# Mutating a minibinder against the Pseudoclavibacter head-to-tail stopper

Target, the head-to-tail stopper from Pseudoclavibacter (possibly a single domain of it): MSLHMPFAPGVVRLRAKTKTDPYSKAPVGEDWKNPDREVIAGAAVLTVNSTDPADPLRKRVISTKNLTLPPTADVVDTDRIEYGGKVYTIDGEIQRDTNPFTGDTLAATAILRGSNG

Starting minibinder, 81 residues: SEEEMRRETVEYIKEVLEDAKKYDGEFQFSVYAILHDMNKDAPHLALMKKMRELVRLIREKGEVITAKDLIEILEKVLAQN

Here is the predicted structure of the unmutated complex.
């Protein structure tokens, strides 16, 4: 057991509002001007550093952020995460892995990508 | 066997206790991350009586637990028969 996941206060889920066609009610786009905000209590953020294998001459360090959330957190792949004054996108899928012995899901996990990527 | 799993459970809880002792007592952990990590480390122990009691006591702290409180819970569970 390694207790690496410190509590991270101030993790906020951002969700674009949806514009709809007034007649068909079909979505017509995302509106990020004033996104819906939800503070996610109990989150943890861990920064993991690694060497960039694509740049052996420069020894560049790549930092990724691993996010752990309550299993019931209302977060989907298209949401963004605000933390530490920066906005991140979710890289890939949110994982809600189950315990194969109990069937329980104890967390939702995600990899965060910086706002410029 | 059940007796082997009981011994493994005690040994695992002792490992968590020793890891928690490396932190200042005021250090704060996410309860969800602790429970997630235990589930990944030892998913097969989740139904053991001591593990269920440990999880129950940790959850009673809410969403955040200090290292001091976690140590107290771990020691309490280890002392139970």
């Amino acid at each position: 057991m390694s207790l690496h996941m410190p509590f991270a206060p101030g993790v906020v889920r951002l969700r674009a509002k949806t514009k709809t066609d007034p007649y068909s009610k079909a979505p017509v786009g995302e509106d990020w001007k004033n996104p819906d905000r939800e503070v996610i209590a109990g989150a943890a953020v861990l920064t993991v550093n690694s060497t960039d294998p694509a740049d052996p001459l420069r020894k560049r360090v790549i930092s990724t952020k691993n996010l752990t959330l309550p299993p019931t957190a209302d977060v989907v792949d298209t949401d963004r995460i605000e933390y530490g004054g920066k906005v991140y996108t979710i890289d890939g899928e949110i994982q809600r892995d189950t315990n194969p012995f109990t069937g329980d899901t104890l967390a939702a996990t995600a990899i965060l990508r910086g706002s410029n990527g | 066997s059940e007796e082997e799993m009981r011994r493994e459970t005690v040994e695992y809880i002792k490992e968590v206790l020793e890891d928690a002792k490396k932190y200042d007592g005021e250090f704060q952990f996410s309860v969800y991350a602790i429970l997630h990590d235990m589930n990944k480390d030892a998913p097969h122990l989740a139904l053991m009586k001591k593990m269920r009691e440990l999880v129950r006591l940790i959850r009673e702290k809410g969403e955040v637990i200090t290292a001091k409180d976690l140590i107290e819970i771990l020691e309490k569970v280890l002392a139970q028969n």

The site combines the target's N-terminal segment, Met1 to Phe7, a patch around Gly42 and Thr68 to Pro71, and the loop and strand running from Asn99 to Thr109. The binder meets the N-terminal segment mainly with helix 1 and the loop and strand that follow. Its helix 2 reaches from target Pro71 across to Leu106, and its helix 3 rests against target Phe101 and Thr102.

All structures here are predicted, and every ranking is computed from their interfaces rather than measured.

## Round 1: V64F

V64F ranks worse than the starting design, which remains the current lead. In binder strand 2, Val64 rests against target Phe7. The larger phenylalanine keeps that contact and reaches target Gly42, but the backbone hydrogen bond between binder Gln28 and target Phe7 disappears, as does the packing of binder Phe27 against target Pro6. The ring may be nudging the target's N-terminal segment out of place.

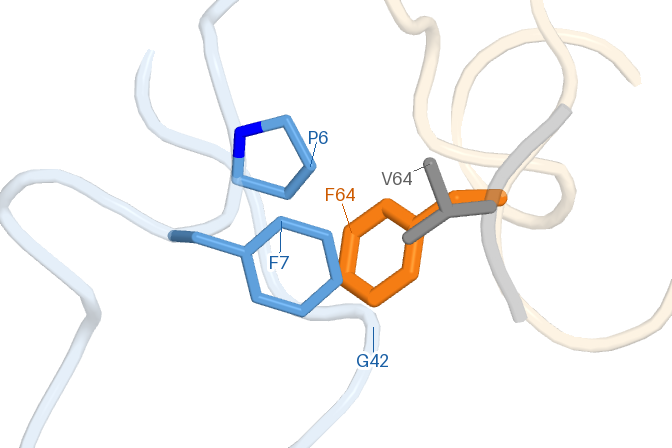
V64F beside target Pro6, Phe7 and Gly42, with the old side chain gray, the new one orange and target residues blue. In every panel, a dashed line is a polar contact in that particular model; only those that persist from model to model count as bonds in the text.

## Round 2: Y23I/L47Q

Y23I/L47Q leaves the ranking about level and is not kept. In the binder loop, isoleucine still touches target Leu3 but cannot make the hydrogen bond from Tyr23 to that residue's backbone. In helix 3, Leu47 packs against target Thr102, whereas glutamine only grazes Thr102 and Phe101. Neither lost interaction seems essential, unless the mutations offset each other.

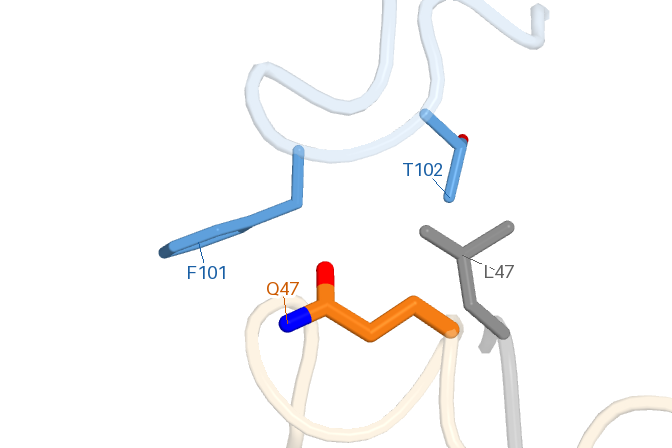
L47Q with target Phe101 and Thr102.

## Round 3: F29Q/A33G

F29Q/A33G ranks far worse. In the current lead, Phe29 of strand 1 lies against target Leu3, and Ala33 of helix 2 meets target Met5 and Thr68. The variant cannot be placed reliably on the target. Both mutations remove nonpolar surface, and glycine can destabilize a helix, so either could contribute.

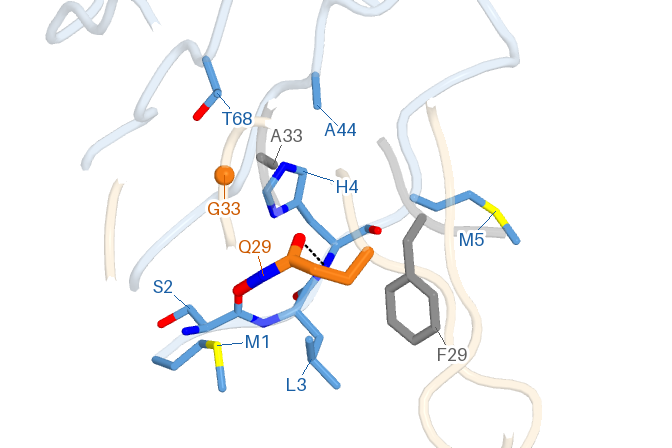
F29Q/A33G near target Met1 to Met5, Ala44 and Thr68.

## Round 4: Q28R

With Q28R the ranking is essentially unchanged, so Gln28 stays. This strand 1 position hydrogen-bonds to target Phe7 backbone to backbone, which arginine does too while adding some packing there. Elsewhere, binder His36 trades target Ala107 for Asp97, and binder Ala33 loses target Met5 and Thr68. A main-chain interaction plausibly leaves some freedom in the choice of side chain.

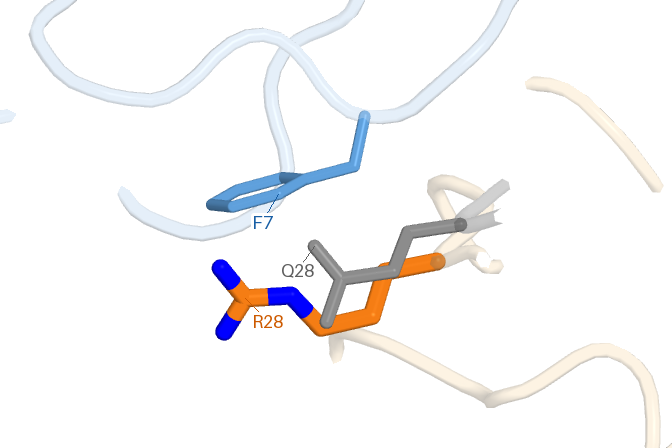
Q28R next to target Phe7.

## Round 5: L35V

L35V ranks about even with the current lead and is set aside. Leu35 in binder helix 2 sits against target Leu106, which the shorter valine hardly reaches. Close packing from this position apparently adds little.

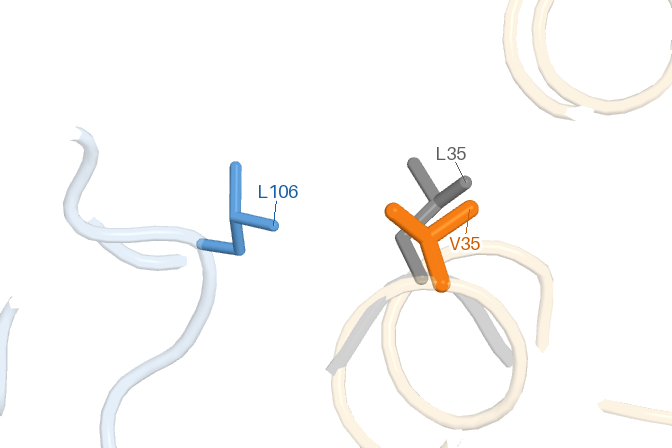
L35V and target Leu106.

## Round 6: E63L

E63L makes no real difference to the ranking and is not carried forward. Binder Glu63, in a loop, contacts target Ala41. Leucine touches both Ala41 and Gly42 of the target, while binder Tyr32 gives up its own contact with Gly42. The negative charge seems dispensable, and the packing may simply be redistributed.

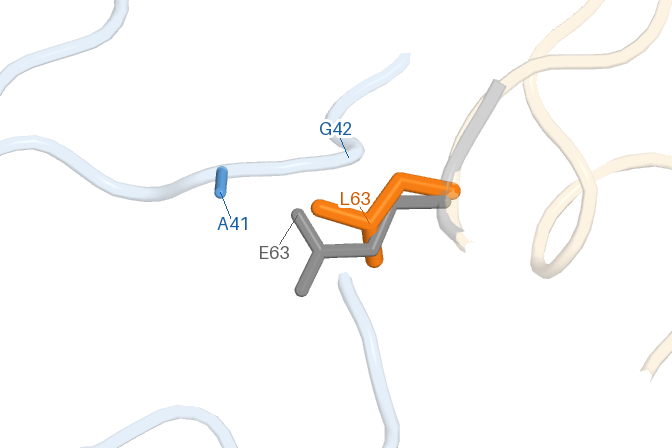
E63L alongside target Ala41 and Gly42.

## Round 7: D19L/F29K

The pair D19L/F29K ranks far worse. Both original residues touch target Leu3, and Asp19, in binder helix 1, also hydrogen-bonds to its backbone. No dependable binding arrangement is predicted for the variant. A leucine side chain cannot make that bond, and lysine brings a charge to a nonpolar contact, but this round cannot separate their effects.

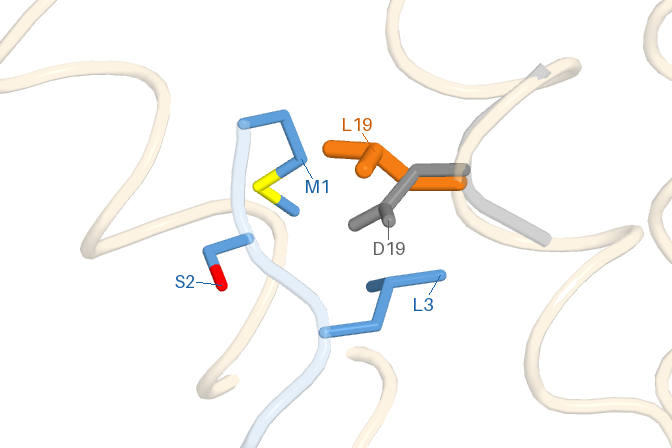
D19L near target Met1, Ser2 and Leu3, with the variant overlaid on the earlier design's pose.

## Round 8: Q28G

Q28G ranks worse than the current lead. The backbone hydrogen bond to target Phe7 survives, and the binder even gains packing elsewhere, so the contacts do not explain the drop. Since glutamine and arginine do about equally well here, one possibility is that glycine makes strand 1 too flexible.

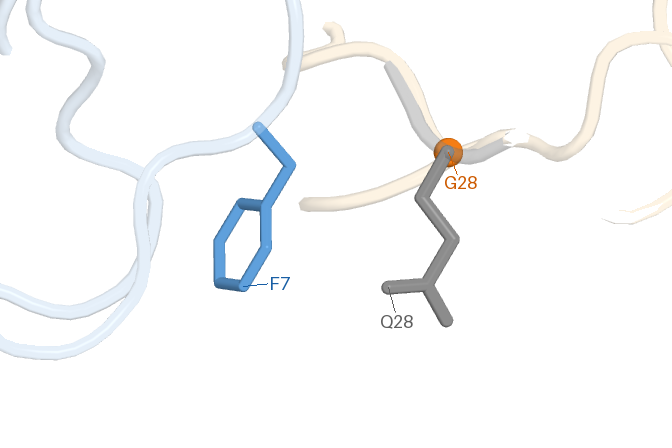
Q28G beside target Phe7.

## Round 9: S30M

On its own, S30M ranks far worse. Ser30 of binder strand 1 hydrogen-bonds to the backbone of target Gly42, and with methionine the prediction finds no convincing placement for the binder. The lost hydroxyl, the added bulk close to the target backbone, or both could be responsible.

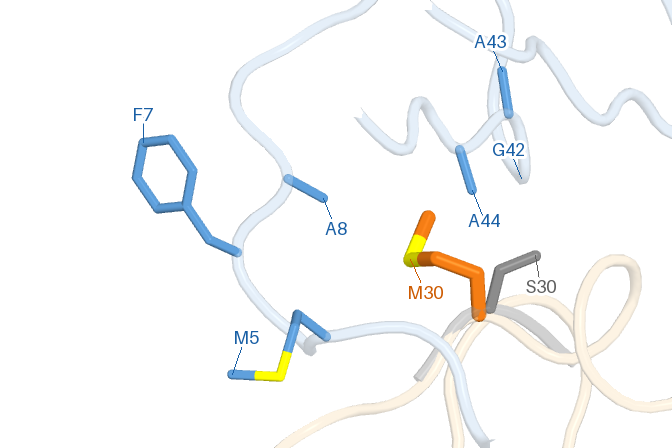
S30M among target Met5, Phe7, Ala8 and Gly42 to Ala44.

## Round 10: Y23F

Y23F ranks better and becomes the current lead. Removing the hydroxyl from this loop residue ends its hydrogen bond to the backbone of target Leu3, but the ring stays against Leu3, and binder Asp19 picks up contact with target Ser2. The bond appears unnecessary, as round 2 suggests. The gain may reflect a small adjustment of the neighboring residues in this particular design.

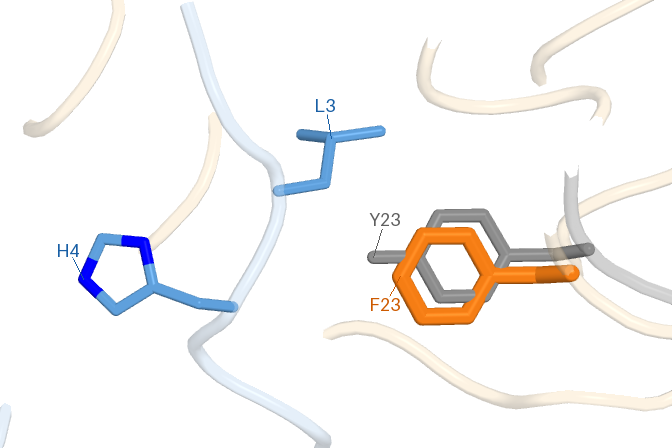
Y23F with target Leu3 and His4.

## Round 11: D19W

Made on the new lead, D19W ranks worse and is dropped. Binder Asp19 touches target Ser2 and Leu3 and hydrogen-bonds to the Leu3 backbone. Tryptophan lies against target Leu3 and Met5 without that bond, while binder Phe23 and Phe29 lose Leu3 and binder Ala33 loses Met5. The bulky indole seems to make its contacts at its neighbors' expense.

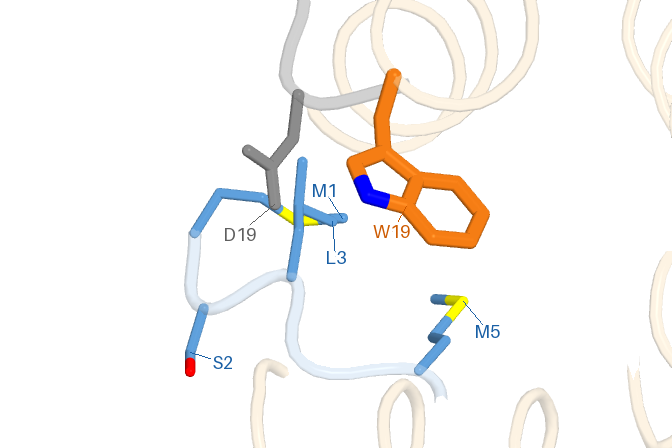
D19W near target Met1, Ser2, Leu3 and Met5.

## Round 12: F29Q

F29Q, now tried alone, ranks worse. The binder exchanges ring packing against target Leu3 for a hydrogen bond to the backbone of target His4, and the backbone bond between binder Gln28 and target Phe7 is lost. Together with rounds 3 and 7, this suggests that a polar side chain is poorly suited to position 29, even when it finds a partner.

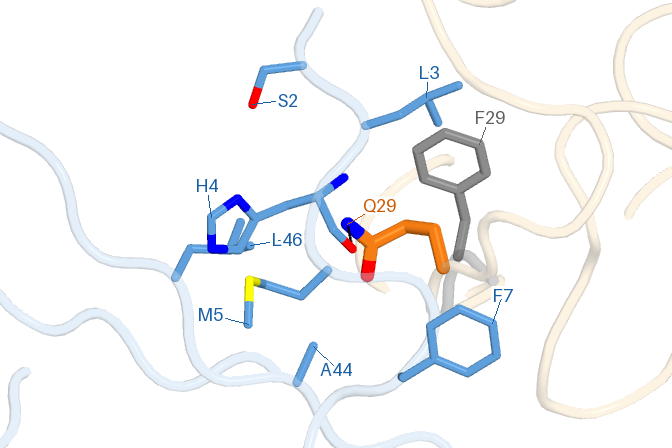
F29Q among target Ser2 to Met5, Phe7, Ala44 and Leu46.

## Round 13: A46F

A46F ranks better, joining Y23F in the current lead. Ala46 in binder helix 3 only brushes target Asn99 and Thr102, whereas phenylalanine settles against Asn99 and Leu106. The ring probably fills spare room beside this loop and covers the nonpolar leucine. Binder His36 also leaves target Ala107 and hydrogen-bonds to Asp97, but the same switch comes without a gain in round 4, making the ring's packing the likelier cause.

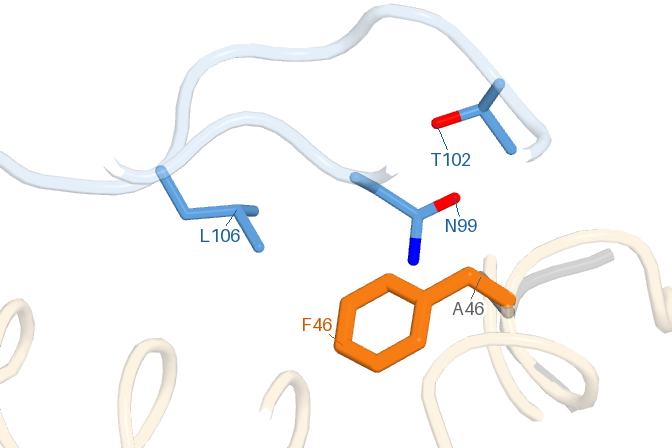
A46F with target Asn99, Thr102 and Leu106.

## Round 14: F29V/A33V

F29V/A33V ranks better, and both mutations are carried forward. Binder Val29 gives up the phenylalanine's contact with target Leu3 and only skims His4 and Met5. In helix 2, Val33 meets target Thr68, where Ala33 in the previous lead touches Met5. Shrinking one side chain while enlarging the other may improve the fit while keeping both nonpolar, though neither mutation can be credited alone.

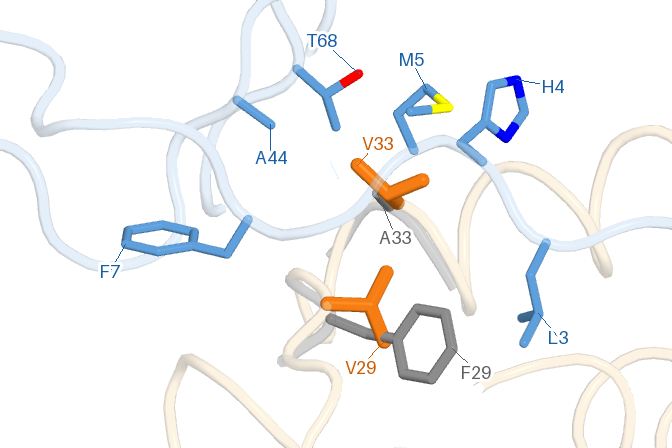
F29V/A33V near target Leu3 to Met5, Phe7, Ala44 and Thr68.

## Round 15: F23Q/E63A

The ranking holds about steady with F23Q/E63A, and neither is adopted. In the current lead, Phe23 no longer has a consistent target contact. Glutamine regains target Leu3, and binder Phe27 comes against target Met5. Binder Ala63 touches target Ala41 just as glutamate does. Both loop positions appear tolerant in this background.

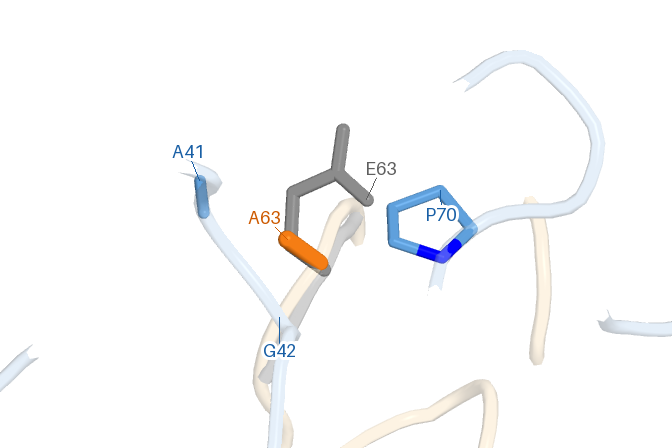
E63A beside target Ala41, Gly42 and Pro70.

## Round 16: L35F

L35F ranks far worse than the current lead. Binder Leu35 contacts target Leu106, but with phenylalanine the modelled complex is too uncertain to read. Given that valine is tolerated in round 5, excess size is the likely problem, perhaps compounded by binder Phe46 now also lying against Leu106.

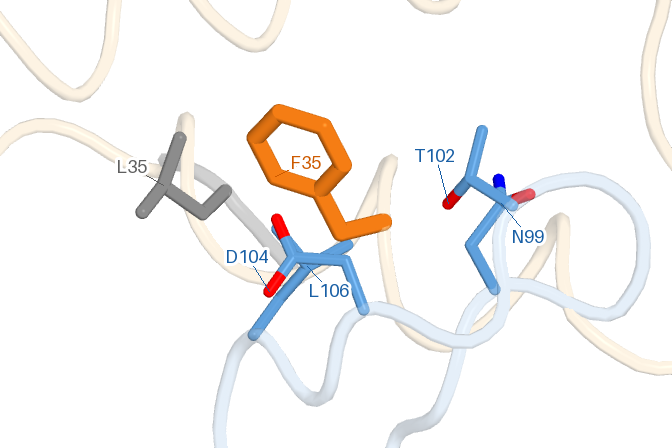
L35F near target Asn99, Thr102, Asp104 and Leu106, with the variant overlaid on the earlier design's pose.

## Round 17: F23Y

The reversion F23Y ranks about the same, so Phe23 stays. Tyrosine restores packing against target Leu3 and the hydrogen bond to its backbone, where phenylalanine makes no lasting contact. The advantage seen in round 10 therefore seems to depend on the surrounding sequence, which has since changed.

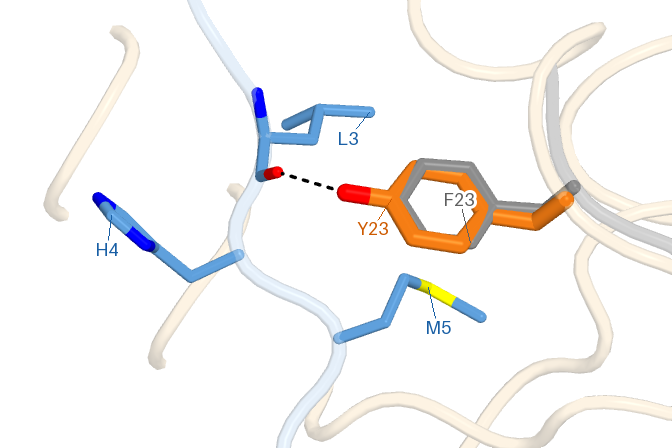
F23Y with target Leu3, His4 and Met5.

## The final design

The best design is the lead from round 14, carrying Y23F/F29V/A33V/A46F. It ranks far better than the start, and its interface is predicted with confidence.

Final sequence: SEEEMRRETVEYIKEVLEDAKKFDGEFQVSVYVILHDMNKDAPHLFLMKKMRELVRLIREKGEVITAKDLIEILEKVLAQN

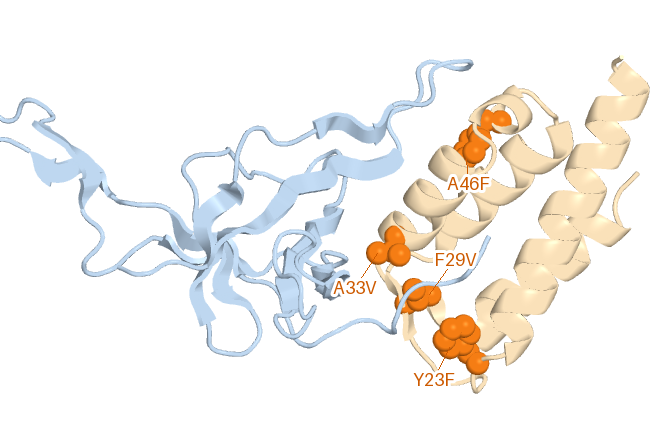
The whole final complex, with the target pale blue, the binder pale orange and side chains that differ from the start as orange spheres.

## What this target wants from a binder

The predictions favor an interface carried largely by binder helices 2 and 3. Binder Tyr32 covers target Gly42 and Leu69 to Pro71, while binder Pro43, His44 and Leu47 gather around target Phe101. Polar contacts accompany this packing: binder His36 and Asn39 hydrogen-bond to target Asp97, Asn39 and the Pro43 backbone bond to target Asn99, and binder Arg59 forms a salt bridge with target Asp104. From helix 1, Tyr12 and Val16 hold target Met1. Apart from Leu47, these positions go unmutated, so their roles rest on the modelled structure alone.

Among the binder positions tested, the predictions favor an aromatic ring at 46 against target Asn99 and Leu106, and nonpolar residues at 29 and 33, with two valines the best pair tried. They also favor keeping the small Ser30 at the backbone of target Gly42, along with Asp19 and modest aliphatic side chains at 35 and 64. Positions 23 and 63 accept varied chemistry.

The changes to avoid are large rings at 19, 35 and 64, methionine at 30, a polar residue at 29 and glycine at 28. An added contact or hydrogen bond does not by itself improve predicted binding, and extra bulk seems to help only where the target leaves room for it.